Student: What is the target, and where does the binder sit on it?

Tutor: It is a DUF6841 domain-containing protein from unclassified Alphaproteobacteria, possibly just one domain of it. The binder, a nanobody, covers a site made of strands, loops and part of a helix. Every structure and binding outcome here is computed, and none comes from measurement.

Student: The target sequence is: MLLVLAACETNPSAPSLSPERVVEQFMWGYTEAWNRHDSATIARDFYRTGPSVEEQTASLERGFEGLRAQGYKQSAIHEVKACITGEDTAWAAMKFSRIKADGEPLPPKDRASSYTLKKFADGWRITSLGGAVADQPLACPAA

The starting nanobody is: EVQLVESGGGVVQPGGSLRLSCVASRIDLSKMMIAWYRQTPGNQRDWLATIVRDISRLYADSVKGRFTVSRDNAKNTVYLQMNSLRPEDTALYYCRDVNTGYWGQGTLVTVSS

Predicted starting complex, target first:
Amino acid sequence: MLLVLAACETNPSAPSLSPERVVEQFMWGYTEAWNRHDSATIARDFYRTGPSVEEQTASLERGFEGLRAQGYKQSAIHEVKACITGEDTAWAAMKFSRIKADGEPLPPKDRASSYTLKKFADGWRITSLGGAVADQPLACPAA
Amino acid sequence: EVQLVESGGGVVQPGGSLRLSCVASRIDLSKMMIAWYRQTPGNQRDWLATIVRDISRLYADSVKGRFTVSRDNAKNTVYLQMNSLRPEDTALYYCRDVNTGYWGQGTLVTVSS
Repeated sequence: MLLVLAACETNPSAPSLSPERVVEQFMWGYTEAWNRHDSATIARDFYRTGPSVEEQTASLERGFEGLRAQGYKQSAIHEVKACITGEDTAWAAMKFSRIKADGEPLPPKDRASSYTLKKFADGWRITSLGGAVADQPLACPAA
Repeated sequence: EVQLVESGGGVVQPGGSLRLSCVASRIDLSKMMIAWYRQTPGNQRDWLATIVRDISRLYADSVKGRFTVSRDNAKNTVYLQMNSLRPEDTALYYCRDVNTGYWGQGTLVTVSS
């Protein structure tokens, strides 16, 4: 599969992505917005974790302000795993490092997060964020 | 002993291109976090780009769109493709294994007419 981000432009009969790959691509879109520190886009297009987009945006902006104060620039992804957990539900996890503007990791170097997702009429959204253990393999939740 | 060897530096005209290589001995670069830096005399090393396995590529704002980092696992090599070079890109270029902290010896790039 050539770069799927452009797949719909050149071959109308190209195979659909698997559901897991769709969720993985969603997570990469989220990461792109995260790496721009784009609180509004994250809250609007990637989250449904709180009562309003405005409240979620403000919370993200405060979080990014705190990260920037520590020298944070962007996250480097080491691993992404996505699992379908139900008809309209999914789980994902990432291993990553936070990178400062000088290219050095913001400690701790090895981090992991997990995400619960639900598919709404207008697309997937992250509905909760959880922890994952950086030194453990990423694994789908038990069925 | 881990060693990183950069190569591919040289003299190029403004607007030209160069591809730098970072070859590792005794480590598997396909599983590591490798970054490129450059340094001019009297200044700190500037971060340029980072590649993590075959998954993530990150760039400093100053080179985004002109530089591309990539790798060839069969050759245990990470590349920095530099396009649209400018005189201010003149520097000693280093690769670094971020996990171990090892630096290469550097390869000189000179952009001048």

Numbering runs sequentially along each chain, with no antibody scheme. How do the two meet?

Tutor: The binder's CDR2 lies along the target's Gln74 to His78 and reaches Trp28. Met33 in CDR1 rests on target Ile99, while CDR3 meets Glu104, Pro105 and Lys109. The framework joins in: Tyr37 and Trp47 engage the loop around target Asp102, and Asp61 pairs with target Lys73.

Student: What is Leu58→Tyr/Asn99→Arg likely to do to binding?

Tutor: Likely diminish it, so the start remains the working design. In CDR2, Tyr58 keeps leucine's packing on target Gln74 and Ala76 and adds a hydrogen bond to the Ile77 backbone. In CDR3, Arg99 trades a hydrogen bond to target Lys109 for a salt bridge with Asp110. But binder Met33 leaves Ile99, and Ile55 and Ser56 stop packing on Ile77, although Ile55 picks up His78. The lost packing may outweigh the new polar contacts.

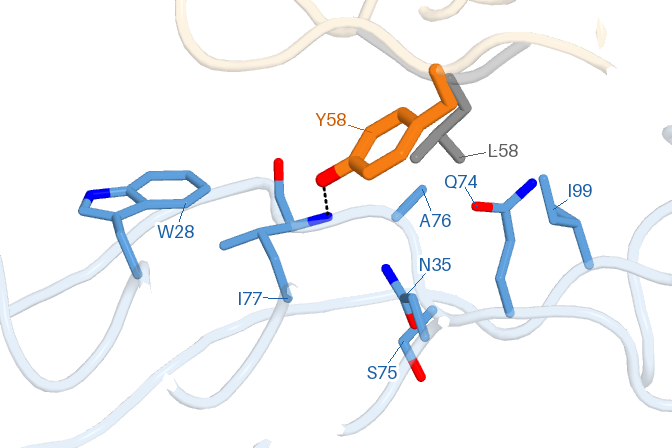
Leu58→Tyr near target Gln74, Ala76 and Ile77, with the old side chain gray, the new one orange and target residues blue. Dashes in these pictures mark polar contacts in a single prediction; only those that persist from model to model count as bonds in the text.

Student: Does Ser56→Leu/Leu58→Tyr bind less well than the working design?

Tutor: Yes, far less well in the prediction, with no dependable placement on the target. Ser56 in CDR2 normally touches target Ile77 and hydrogen bonds to its backbone. Leucine is bulkier and has no hydroxyl, which may matter, though Tyr58 could share the blame.

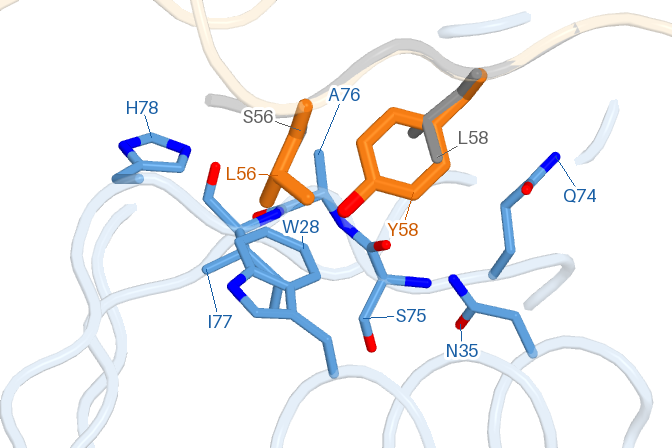
Ser56→Leu/Leu58→Tyr laid onto the earlier design's pose, beside target Gln74, Ala76 and Ile77.

Student: Can you tell me whether Arg96→Tyr/Asn99→Asp improves affinity?

Tutor: No, predicted affinity is about steady, and neither mutation is kept. CDR3 position 96 exchanges its salt bridge with target Glu104 for a hydrogen bond and packing, while Asp99 turns the hydrogen bond with target Lys109 into a salt bridge. Binder Tyr37 also loses its bond to Glu104. The gains and losses plausibly cancel.

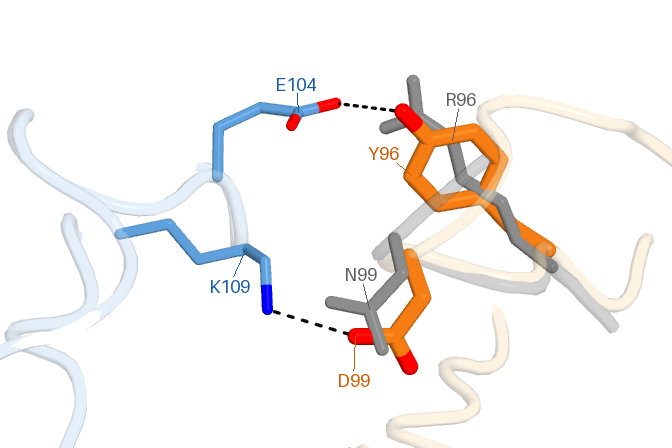
Arg96→Tyr/Asn99→Asp with target Glu104 and Lys109.

Student: Does Val52→Leu/Tyr59→Gly outperform the working design?

Tutor: No, it is predicted to underperform badly, and its position on the target becomes uncertain. Both mutations are in CDR2, where Val52 sits against target His78 and Tyr59 only grazes Gln74. Leucine might crowd the histidine, or glycine might loosen the binder's own structure.

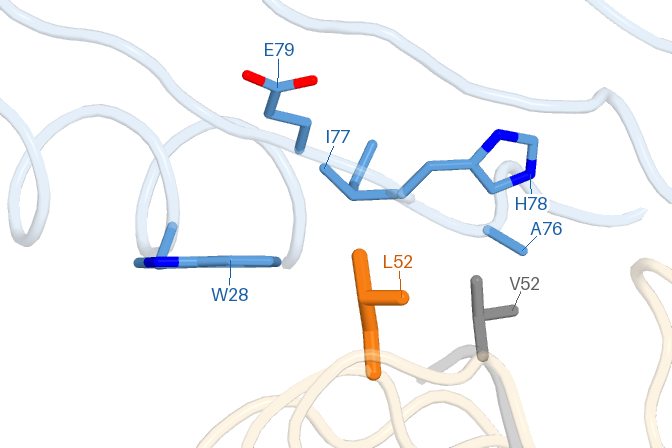
Val52→Leu near target Ile77 and His78.

Student: Were the binder to carry Tyr59→Asp alone, how would it fare?

Tutor: Likely worse than the working design. Aspartate, like tyrosine, hardly reaches target Gln74, and binder Leu58 even gains packing on Ile99. The contacts don't explain the drop; perhaps the ring supports the binder itself.

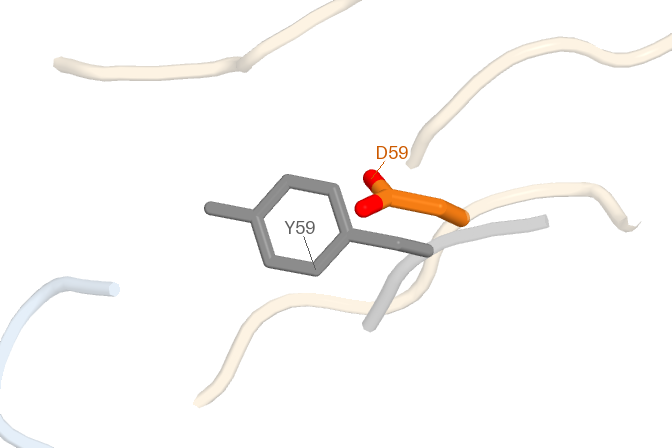
Tyr59→Asp, with no target residue close enough to draw.

Student: What is Val52→Phe/Leu58→Lys likely to do?

Tutor: Likely diminish binding greatly, with no convincing complex emerging. A large ring replaces the compact valine beside target His78, and a charge replaces the leucine lying over Ala76. Either could spoil CDR2's fit along the strand.

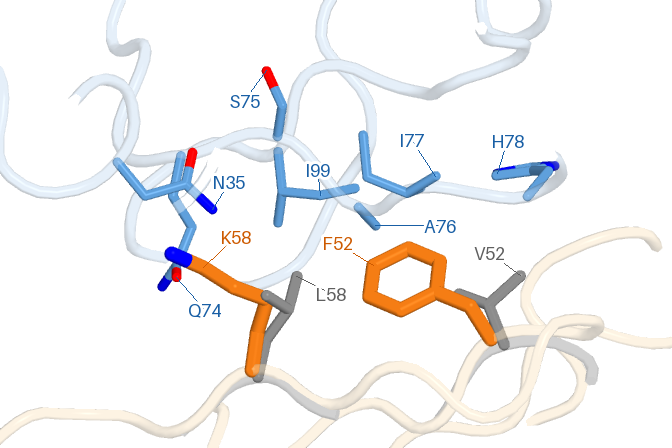
Val52→Phe/Leu58→Lys laid onto the earlier design's pose, near target Gln74, Ala76 and His78.

Student: Does Leu58→Phe/Tyr59→Arg bind less well?

Tutor: Yes, predicted binding is far weaker, and the docking is unreliable. Phenylalanine is hydrophobic like leucine, but its rigid ring may sit poorly on target Gln74 and Ala76. Tyr58 could dock there, however, and replacing Tyr59 alone already hurts, so Arg59 is also suspect.

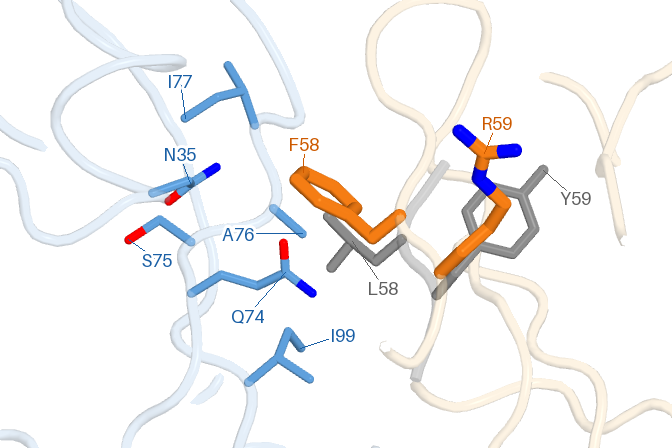
Leu58→Phe/Tyr59→Arg near target Gln74, Ser75 and Ala76.

Student: Does Met33→Phe/Asp54→Ser improve affinity?

Tutor: Yes, predicted affinity improves, and this candidate becomes the working design. In CDR1, methionine touches only target Ile99, whereas phenylalanine spreads across His78, Ser97, Ile99 and Lys109. A flat ring seems well suited to filling that space. Position 54 in CDR2 has no lasting contact before or after, so the ring is the more visible explanation, though losing the negative charge could help too.

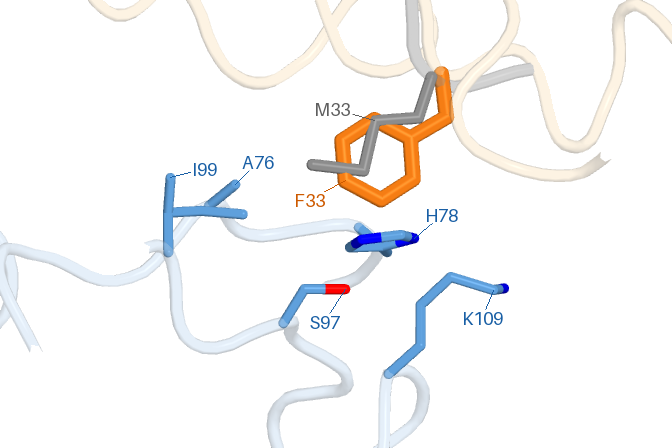
Met33→Phe among target His78, Ser97, Ile99 and Lys109.

Student: Does Ile55→Met/Ser56→Ile outperform that new working design?

Tutor: No, it is predicted to underperform and is dropped. In CDR2, Met55 keeps isoleucine's contact with target Trp28 but loses Ile77. Ile56 packs on both, yet gives up serine's hydrogen bond to the Ile77 backbone. Binder Ser54 now bonds to that backbone and touches Trp28, apparently without making up the loss.

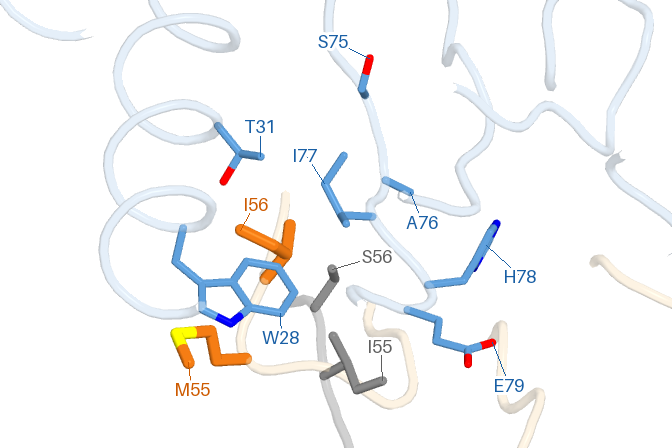
Ile55→Met/Ser56→Ile beside target Trp28 and Ile77.

Student: How would the binder fare with Arg53→Thr/Leu58→Gln?

Tutor: Likely far worse, with no trustworthy binding arrangement. Arg53 in CDR2 leans on target His78 and hydrogen bonds to its backbone, which a short threonine may not manage. Glutamine meanwhile makes the packing side chain at 58 polar. Their effects can't be separated.

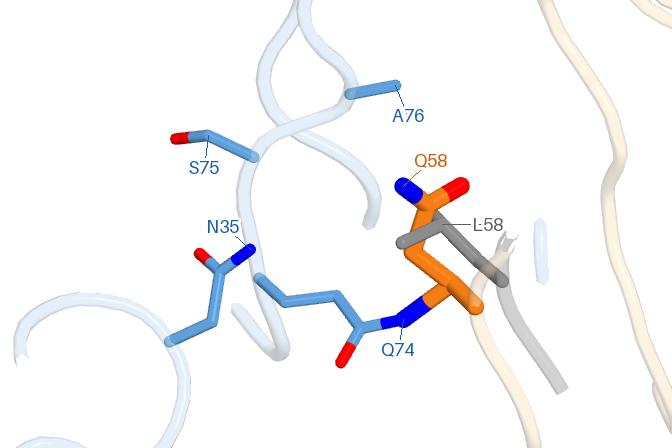
Leu58→Gln near target Gln74, Ser75 and Ala76.

Student: What is Ile55→Arg likely to do to binding?

Tutor: Likely enhance it, and the working design takes it on. Isoleucine packs on target Trp28 and Ile77. Arginine leaves Ile77 but keeps its long chain against Trp28 and forms a salt bridge with Glu32, suiting a helix with both an aromatic and an acidic residue. Binder Ser54 and Ser56 also settle against Trp28, and Ser54 bonds to the Ile77 backbone, while Arg53 loses its bond to His78. This single mutation earns the credit, though the gain may come partly through its neighbors.

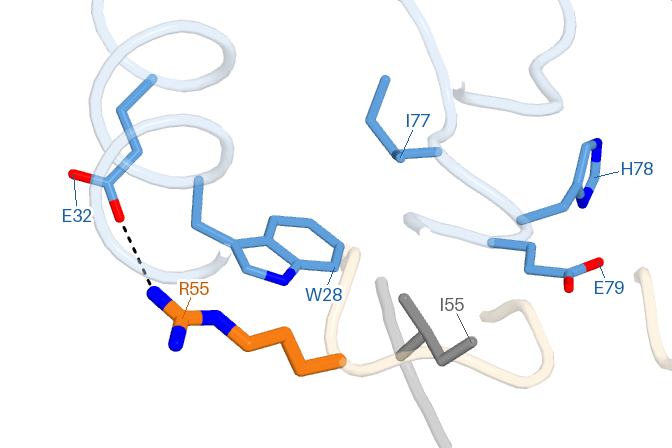
Ile55→Arg near target Trp28, Glu32 and Ile77.

Student: Does Phe33→Tyr/Val52→Ile bind less well?

Tutor: Yes, far less well by prediction, and no clear pose is found. These look like mild mutations, adding just a hydroxyl and a carbon. But both original residues press on target His78, so there may be little spare room around it.

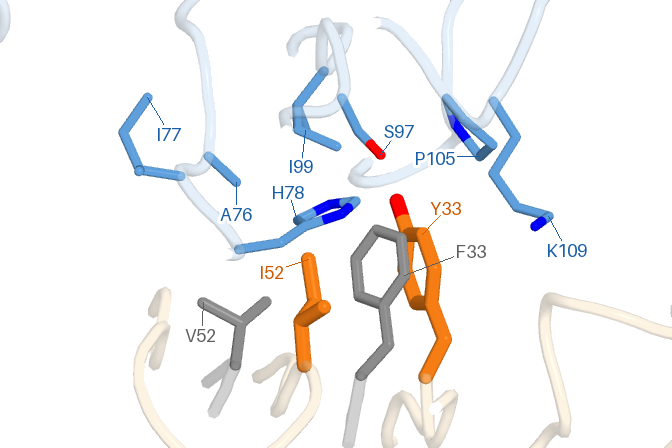
Phe33→Tyr/Val52→Ile near target His78, Ser97 and Ile99.

Student: Would Phe33→Leu/Arg55→Tyr improve affinity?

Tutor: No, predicted affinity drops sharply, and the complex is poorly defined. Leucine probably covers less of the patch between target His78 and Ile99, and tyrosine cannot form arginine's salt bridge with Glu32. Either substitution might be responsible.

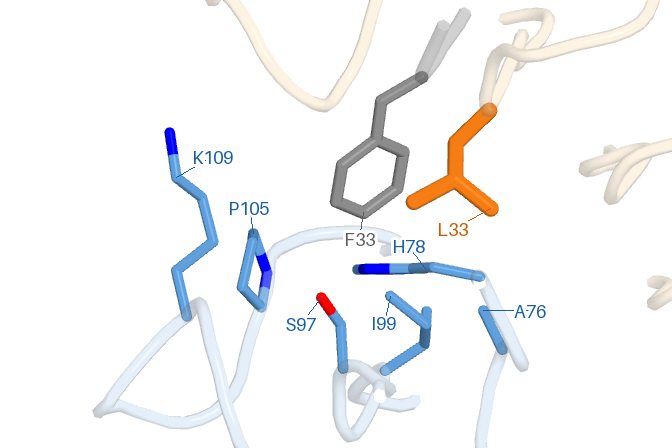
Phe33→Leu near target His78, Ser97, Ile99 and Lys109.

Student: Does Leu29→Pro/Ser30→Gly outperform the working design?

Tutor: Yes, it is predicted to outperform, and both mutations are carried forward. Neither CDR1 position has a persistent target contact before or after, and binder Arg55 actually loses its salt bridge with Glu32, so the contacts don't account for the gain. Proline restricts the backbone and glycine permits tight turns, so together they might favor a useful loop shape.

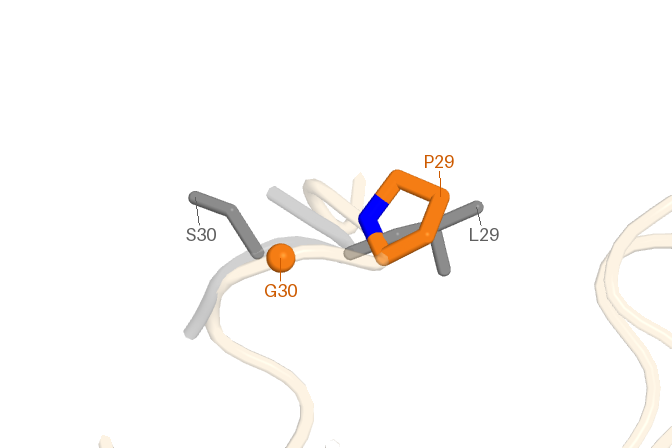
Leu29→Pro/Ser30→Gly, with no target residue near enough to be shown.

Student: Were the binder to carry Phe33→Arg/Leu58→Gly, how would it fare?

Tutor: Likely far worse, with no credible docking, so the working design stands. Arginine brings a positive charge near target Lys109 in place of the ring. Glycine removes a side chain that by now covers Gln74, Ser75, Ala76 and Ile99. Both changes plausibly undermine packing around Ile99.

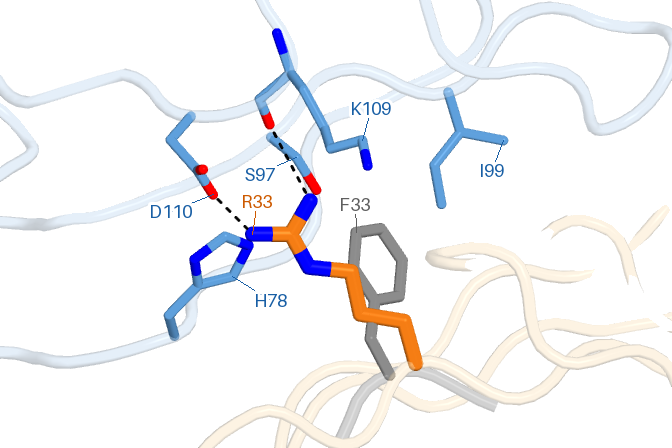
Phe33→Arg near target His78, Ile99, Lys109 and Asp110.

Student: Which design is best overall?

Tutor: The one carrying Leu29→Pro/Ser30→Gly/Met33→Phe/Asp54→Ser/Ile55→Arg. It has a confidently modelled interface and is predicted to bind far better than the start. Its sequence is: EVQLVESGGGVVQPGGSLRLSCVASRIDPGKMFIAWYRQTPGNQRDWLATIVRSRSRLYADSVKGRFTVSRDNAKNTVYLQMNSLRPEDTALYYCRDVNTGYWGQGTLVTVSS

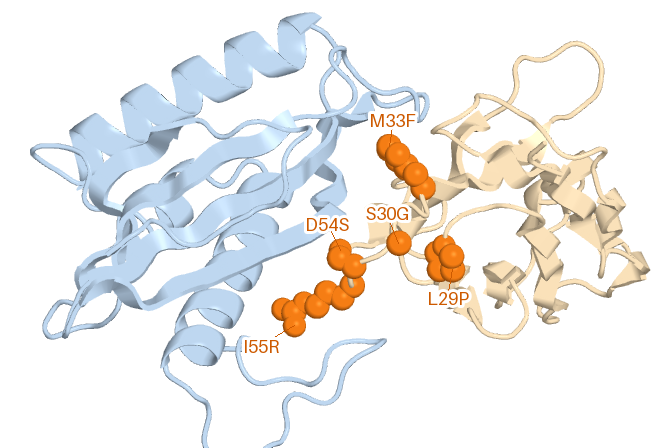
The whole final complex, with the target pale blue, the binder pale orange and side chains that differ from the start as orange spheres.

Student: So what does this target want from a binder?

Tutor: The predictions favor close packing along its strands: phenylalanine at binder position 33 over His78, Ser97, Ile99 and Lys109, a compact valine at 52 against His78, and leucine at 58 across Gln74 to Ala76. They favor small serines at 54 and 56 bonding to the Ile77 backbone, and arginine at 55 against Trp28, though its salt bridge with Glu32 appears dispensable.

Around that center, binder Tyr37 and Trp47 hold the target's Asp102 loop, Val98 rests on Pro105, and Asp61, Arg96 and Asn99 supply polar partners for Lys73, Glu104 and Lys109. Positions 96 and 99 tolerate at least one alternative pairing. Away from direct contact, the predictions favor Pro29 with Gly30, and keeping Tyr59.

They disfavor larger residues at 52, bulky hydrophobic ones at 56, and replacing Leu58 or Phe33. Those warnings all come from paired mutations, so the cost of each one alone remains uncertain.